How does a binder grip a surface where greasy side chains lie among charged ones? This site on a RidA family protein from Actinomycetes combines a helix, a loop and a stretch of strand, with methionine, valine and proline close to glutamate, aspartate and arginine. Covering nonpolar groups is generally favorable, while taking water away from polar ones has a cost unless they find new partners.

The binder is a nanobody. All structures and outcomes here come from computation, and none has been measured.

Target sequence: MPAVSDGGVAAVGCVAGADVAQVEQAYLNIATALAGIGGSFDDVAKLTIYVVDWTPDKMALLGEGVTRAVAKLGVDPVKPITLLGVAALGEPDLLVEVEATAVLDAA

Starting nanobody: QVQLQESGGGLVQAGGSLRLSCAASGSTDGIWLMGWYRQAPGKQREFVAISSETVSAYAGSVKGRFTISRDNAKNTVYLQMNSLEPEDTAVYYCNVRSIVNQYWGQGTQVTVSA

Residues are numbered sequentially along each chain, not by an antibody scheme. Each design is compared with the working design, the best one so far.

## Positions 54, 55 and 99

Q: Should I expect serine in place of Thr54, isoleucine in place of Val55 and phenylalanine in place of Ile99 to boost the nanobody's binding?

A: Yes, a boost is predicted, and this becomes the working design. In CDR2, Ile55 keeps valine's contacts with target Glu64 and Thr67 and also reaches Arg68, while position 54 still only grazes Glu64. In CDR3, Phe99 keeps target Met59 but loses Leu83, and binder Trp32 loses target Val66. Isoleucine's longer reach may help, but no swap is tested alone.

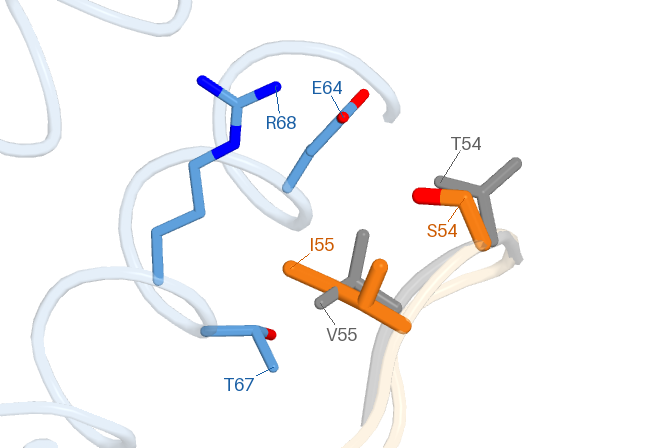
Isoleucine in place of Val55 and serine in place of Thr54 near target Glu64, Thr67 and Arg68, with old side chains gray, new ones orange and target residues blue. Each close-up shows one of several predicted models, with close polar atoms joined by dashes; the text goes by what most predictions agree on, which may be fewer bonds.

## Positions 50 and 95

Q: With asparagine in place of Ile50 and methionine in place of Asn95, does the nanobody bind less or more avidly?

A: Far less avidly, by prediction. Ile50 rests against target Thr67, Val70 and Pro77, and Asn95 against Val78. The variant cannot be placed reliably on the target, so its contacts are unknown. A polar amide may suit the largely nonpolar patch at position 50 poorly.

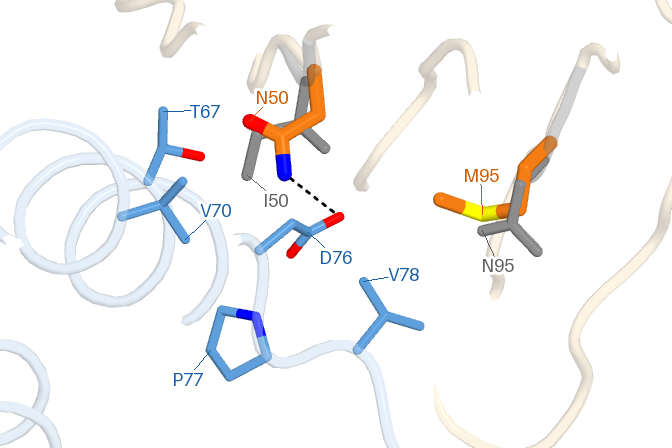
Asparagine in place of Ile50 and methionine in place of Asn95, with target Thr67, Val70, Pro77 and Val78.

## Position 55

Q: Does threonine in place of Ile55 make a better, worse or equivalent binder?

A: An equivalent one is predicted, so Ile55 stays. Threonine keeps target Thr67, gives up Arg68 and hydrogen-bonds to Glu64, as binder Ser52 and Ser54 now also do. The new bonds may merely offset lost packing and the cost of displacing water.

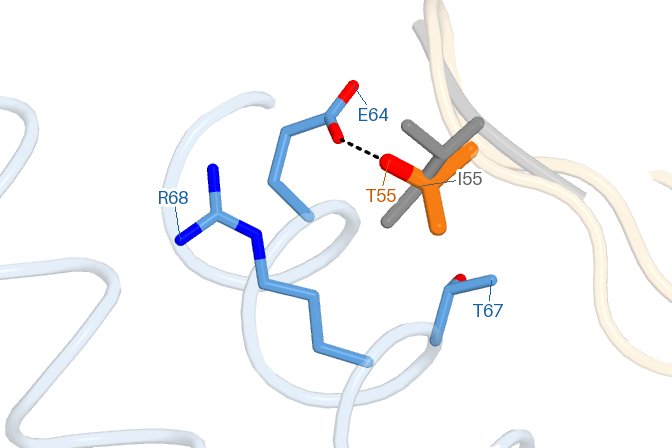
Threonine in place of Ile55, with target Glu64, Thr67 and Arg68.

## Positions 50, 54 and 57

Q: Do leucine in place of Ile50, histidine in place of Ser54 and serine in place of Ala57 compromise, preserve or improve binding?

A: They are predicted to compromise it severely. Leu50 keeps target Val70 but loses Thr67 and Pro77, and Ser57 also loses Thr67. Binder residues 52 to 54 gain hydrogen bonds to target Glu64, which apparently cannot make up for the thinner packing.

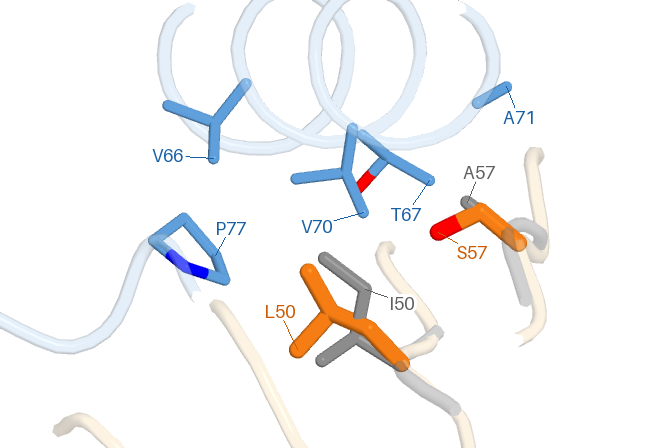
Serine in place of Ala57 and leucine in place of Ile50, with target Thr67, Val70, Ala71 and Pro77.

## Positions 33 and 53

Q: What is the verdict on glutamine in place of Leu33 and leucine in place of Glu53: tighter, looser or the same?

A: Much looser, as modelled. Leu33 in CDR1 lies against target Gly63, whereas glutamine only brushes Val66 and Thr67. Binder Trp32 also loses target Ile81. Position 53 trades a faint contact with target Ala60 for a backbone hydrogen bond to Glu64, but again lost packing seems to matter more.

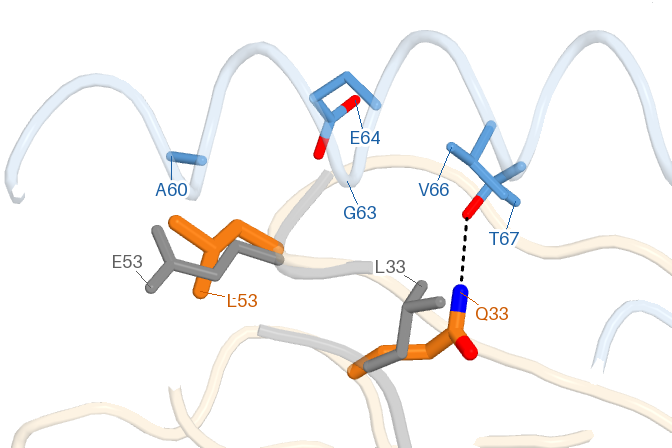
Glutamine in place of Leu33 and leucine in place of Glu53, with target Ala60, Gly63, Glu64, Val66 and Thr67.

## Positions 52, 55 and 58

Q: Should I expect a boost from glutamate in place of Ser52, phenylalanine in place of Ile55 and leucine in place of Tyr58?

A: No, expect a steep decline. In the working design, Ser52 sits against target Gly63, Ile55 spans Glu64, Thr67 and Arg68, and Tyr58 skims Gly74. The variant yields no trustworthy arrangement, so crowding of the helix, or repulsion between Glu52 and target Glu64, remains conjecture.

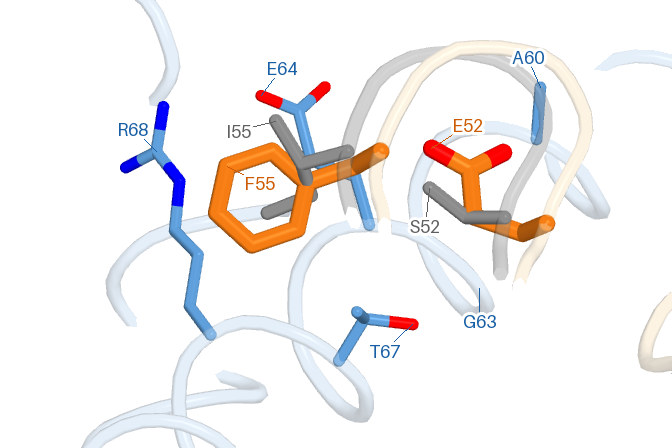
Phenylalanine in place of Ile55 and glutamate in place of Ser52, with target Gly63, Glu64, Thr67 and Arg68.

## Position 54

Q: Does the design with only histidine in place of Ser54 bind less or more avidly?

A: About equally avidly, by prediction, and Ser54 stays. Histidine leans on target Glu64, which serine scarcely reaches, without evident benefit. This suggests that the earlier decline involving His54 owes more to the swaps at 50 or 57.

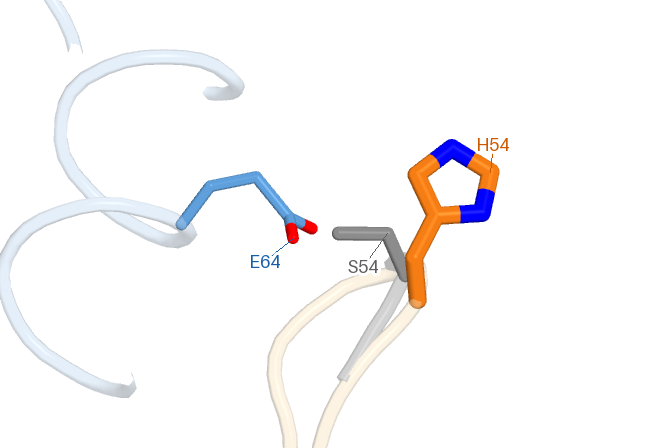
Histidine in place of Ser54, with target Glu64.

## Positions 32 and 52

Q: How do threonine in place of Trp32 and threonine in place of Ser52 rate: better, worse or equivalent?

A: A worse binder is predicted. Tryptophan's broad ring covers target Met59, Leu62, Gly63 and Ile81, while Thr32 reaches only Met59 and Ala60. Thr52 has just a glancing contact with Gly63, and binder Phe99 loses target Met59. Removing the ring is a plausible cause, though either swap could contribute.

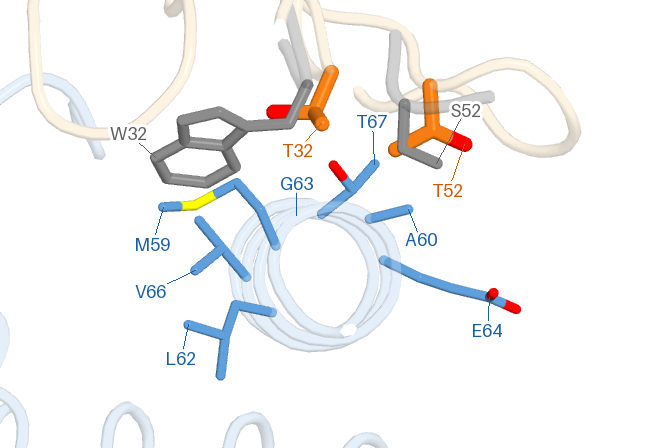
Threonines in place of Trp32 and Ser52, with target Met59, Ala60, Leu62 and Gly63.

## Position 33

Q: Does histidine in place of Leu33 compromise, preserve or improve binding?

A: It compromises predicted binding. Histidine keeps the contact with target Gly63, adds Val66, and hydrogen-bonds to Thr67 and the Gly63 backbone. These added contacts do not explain the decline. Perhaps burying a polar ring costs more than its bonds return.

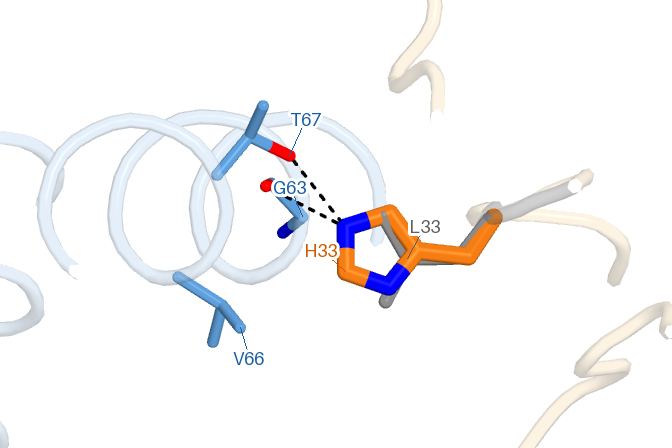
Histidine in place of Leu33, with target Gly63, Val66 and Thr67.

## Position 54 again

Q: Is binding tighter, looser or the same with isoleucine in place of Ser54?

A: About the same, as modelled, so serine remains. Like histidine, isoleucine makes fuller contact with target Glu64. Since such different side chains fare alike, this position probably contributes little.

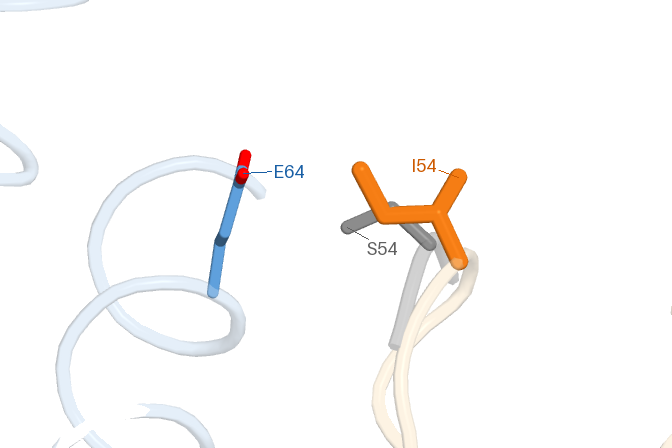
Isoleucine in place of Ser54, with target Glu64.

## Positions 50 and 58

Q: Should I expect threonine in place of Ile50 and glutamate in place of Tyr58 to boost binding?

A: Yes, a boost is predicted, and both swaps join the working design. Thr50 holds target Val70 and Pro77 but drops Thr67, and Glu58, like tyrosine, hardly meets Gly74. The contacts do not account for the gain. Threonine shares isoleucine's branching at the beta carbon, which may preserve the fit.

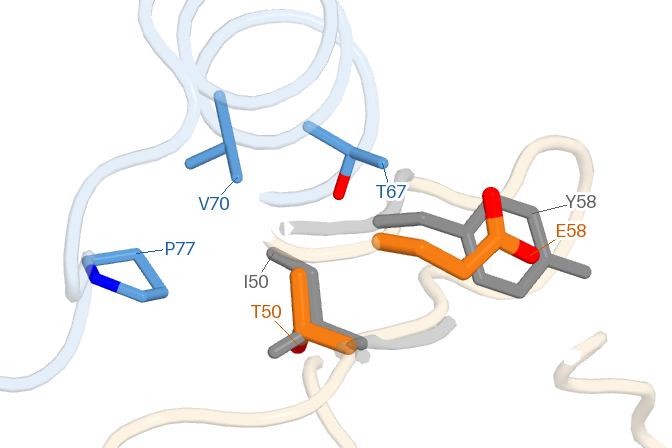
Threonine in place of Ile50 and glutamate in place of Tyr58, with target Thr67, Val70 and Pro77.

## Positions 52 and 56

Q: With threonine in place of Ser52 and tyrosine in place of Ser56, is binding less or more avid?

A: Far less avid, by prediction. Thr52 still meets target Gly63, and position 56 stays marginal. Elsewhere, binder Leu33, Thr50 and Ile55 lose target Gly63, Val70 and Arg68, respectively. Added bulk may nudge the nanobody out of its seat on the helix.

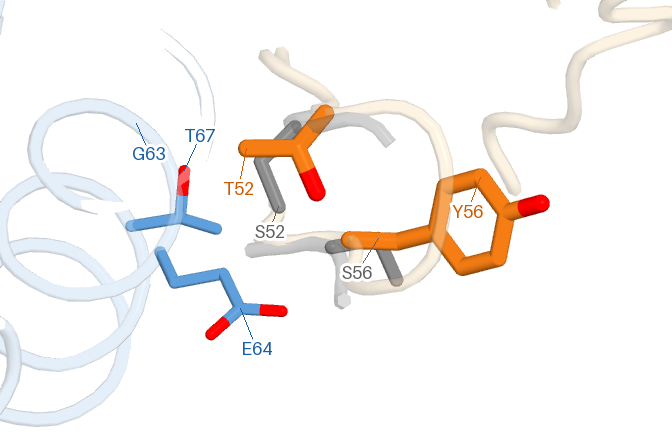
Threonine in place of Ser52 and tyrosine in place of Ser56, with target Gly63, Glu64 and Thr67.

## Position 97

Q: Does methionine in place of Arg97 give a better, worse or equivalent binder?

A: A better binder is predicted, and the swap is carried forward. Arg97 in CDR3 touches target Val78 and Ile81 and hydrogen-bonds to the Lys79 backbone. Methionine keeps only Val78, while binder Asn95 gains that same valine and Leu33 shifts from target Gly63 to Pro77. A neutral side chain is probably easier than a charged one to bury against this nonpolar stretch.

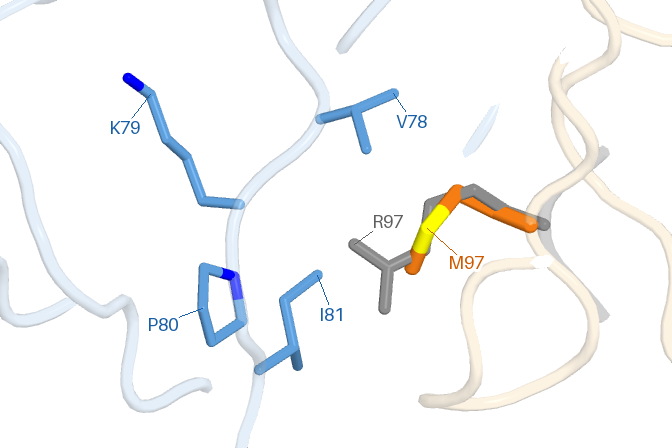
Methionine in place of Arg97, with target Val78, Lys79, Pro80 and Ile81.

## Positions 50 and 55

Q: Do asparagine in place of Thr50 and methionine in place of Ile55 compromise, preserve or improve binding?

A: They are expected to compromise it badly. Asn50 loses target Val70 and only grazes Thr67 and Pro77, and Met55 keeps Thr67 and Arg68 but loses Glu64. Binder Trp32, Leu33 and Tyr37 shed contacts too. Both designs with Asn50 fare poorly, which casts suspicion on it without isolating it.

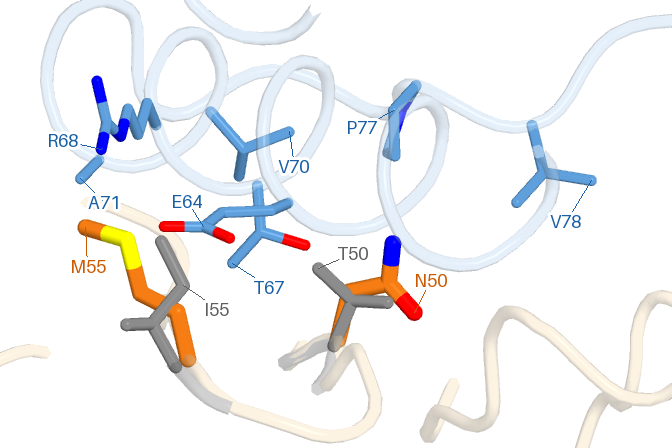
Methionine in place of Ile55 and asparagine in place of Thr50, with target Glu64, Thr67, Arg68, Val70 and Pro77.

## Positions 51, 56 and 100

Q: What is the verdict on glutamine in place of Ser51, arginine in place of Ser56 and lysine in place of Val100: tighter, looser or the same?

A: Much looser, as computed. Positions 51 and 56 remain at the fringe, near target Thr67. Val100 rests on target Ile81, but lysine finds no lasting partner, and binder Phe99 loses target Pro56. Trading a nonpolar contact for a charge is a likely contributor.

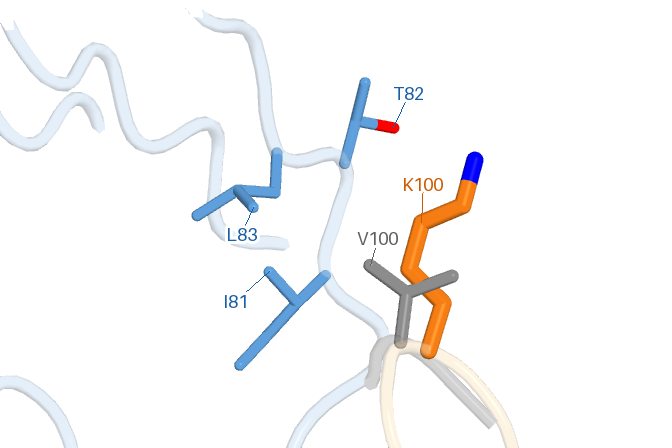
Lysine in place of Val100, with target Ile81, Thr82 and Leu83.

## Position 33 again

Q: Should I expect serine in place of Leu33 to boost binding?

A: No, expect a large decline. Leucine now lies against target Pro77, whereas serine makes no consistent contact. Binder Trp32, Thr50 and Ser52 also lose target Leu62, Pro77 and Gly63, respectively, suggesting that leucine supports the packing around it.

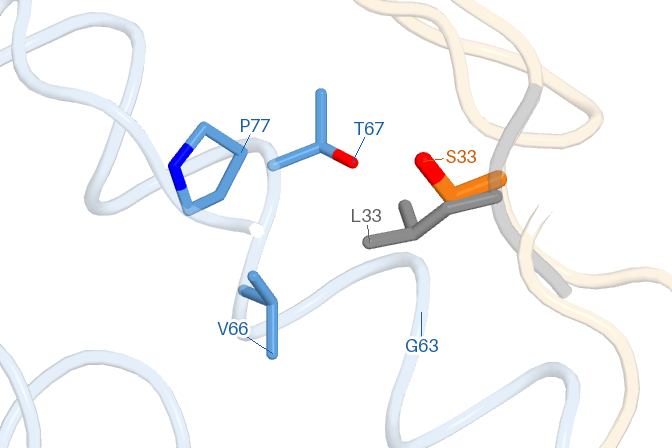
Serine in place of Leu33, with target Gly63, Val66, Thr67 and Pro77.

## What this target wants

The best design is the one that introduces Met97, and it also carries Thr50, Ser54, Ile55, Glu58 and Phe99. It is predicted to bind far better than the start, with a confidently modelled interface.

Final nanobody: QVQLQESGGGLVQAGGSLRLSCAASGSTDGIWLMGWYRQAPGKQREFVATSSESISAEAGSVKGRFTISRDNAKNTVYLQMNSLEPEDTAVYYCNVMSFVNQYWGQGTQVTVSA

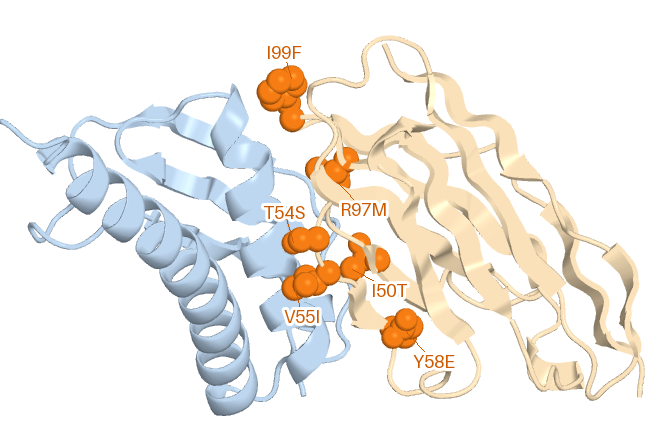
The whole final complex, with the target pale blue, the binder pale orange and side chains that differ from the start as orange spheres.

The predictions favor largely nonpolar coverage of the site. Single swaps give the clearest evidence: leucine at binder position 33 beats histidine and serine, and methionine at 97 beats arginine beside target Val78. Binder Trp32, Phe99 and Val100 cover the patch around target Met59 and Ile81, and designs making 32 or 100 polar decline, though each includes other swaps. Framework Tyr37 hydrogen-bonds to target Asp76, and binder Phe47 lies across target Val70 and the loop, but neither is varied.

Along the helix, the favored designs have compact side chains: beta-branched threonine or isoleucine at 50 and 55, serine at 52 and alanine at 57. Most of that evidence comes from combined swaps, so it is tentative. Position 54 accepts varied chemistry.

The predictions argue against polar replacements at 33 and, less firmly, against asparagine at 50, added bulk at 52 and lysine at 100. Extra hydrogen bonds to target Glu64 never accompany an improvement, so they appear a poor reason to give up close nonpolar packing.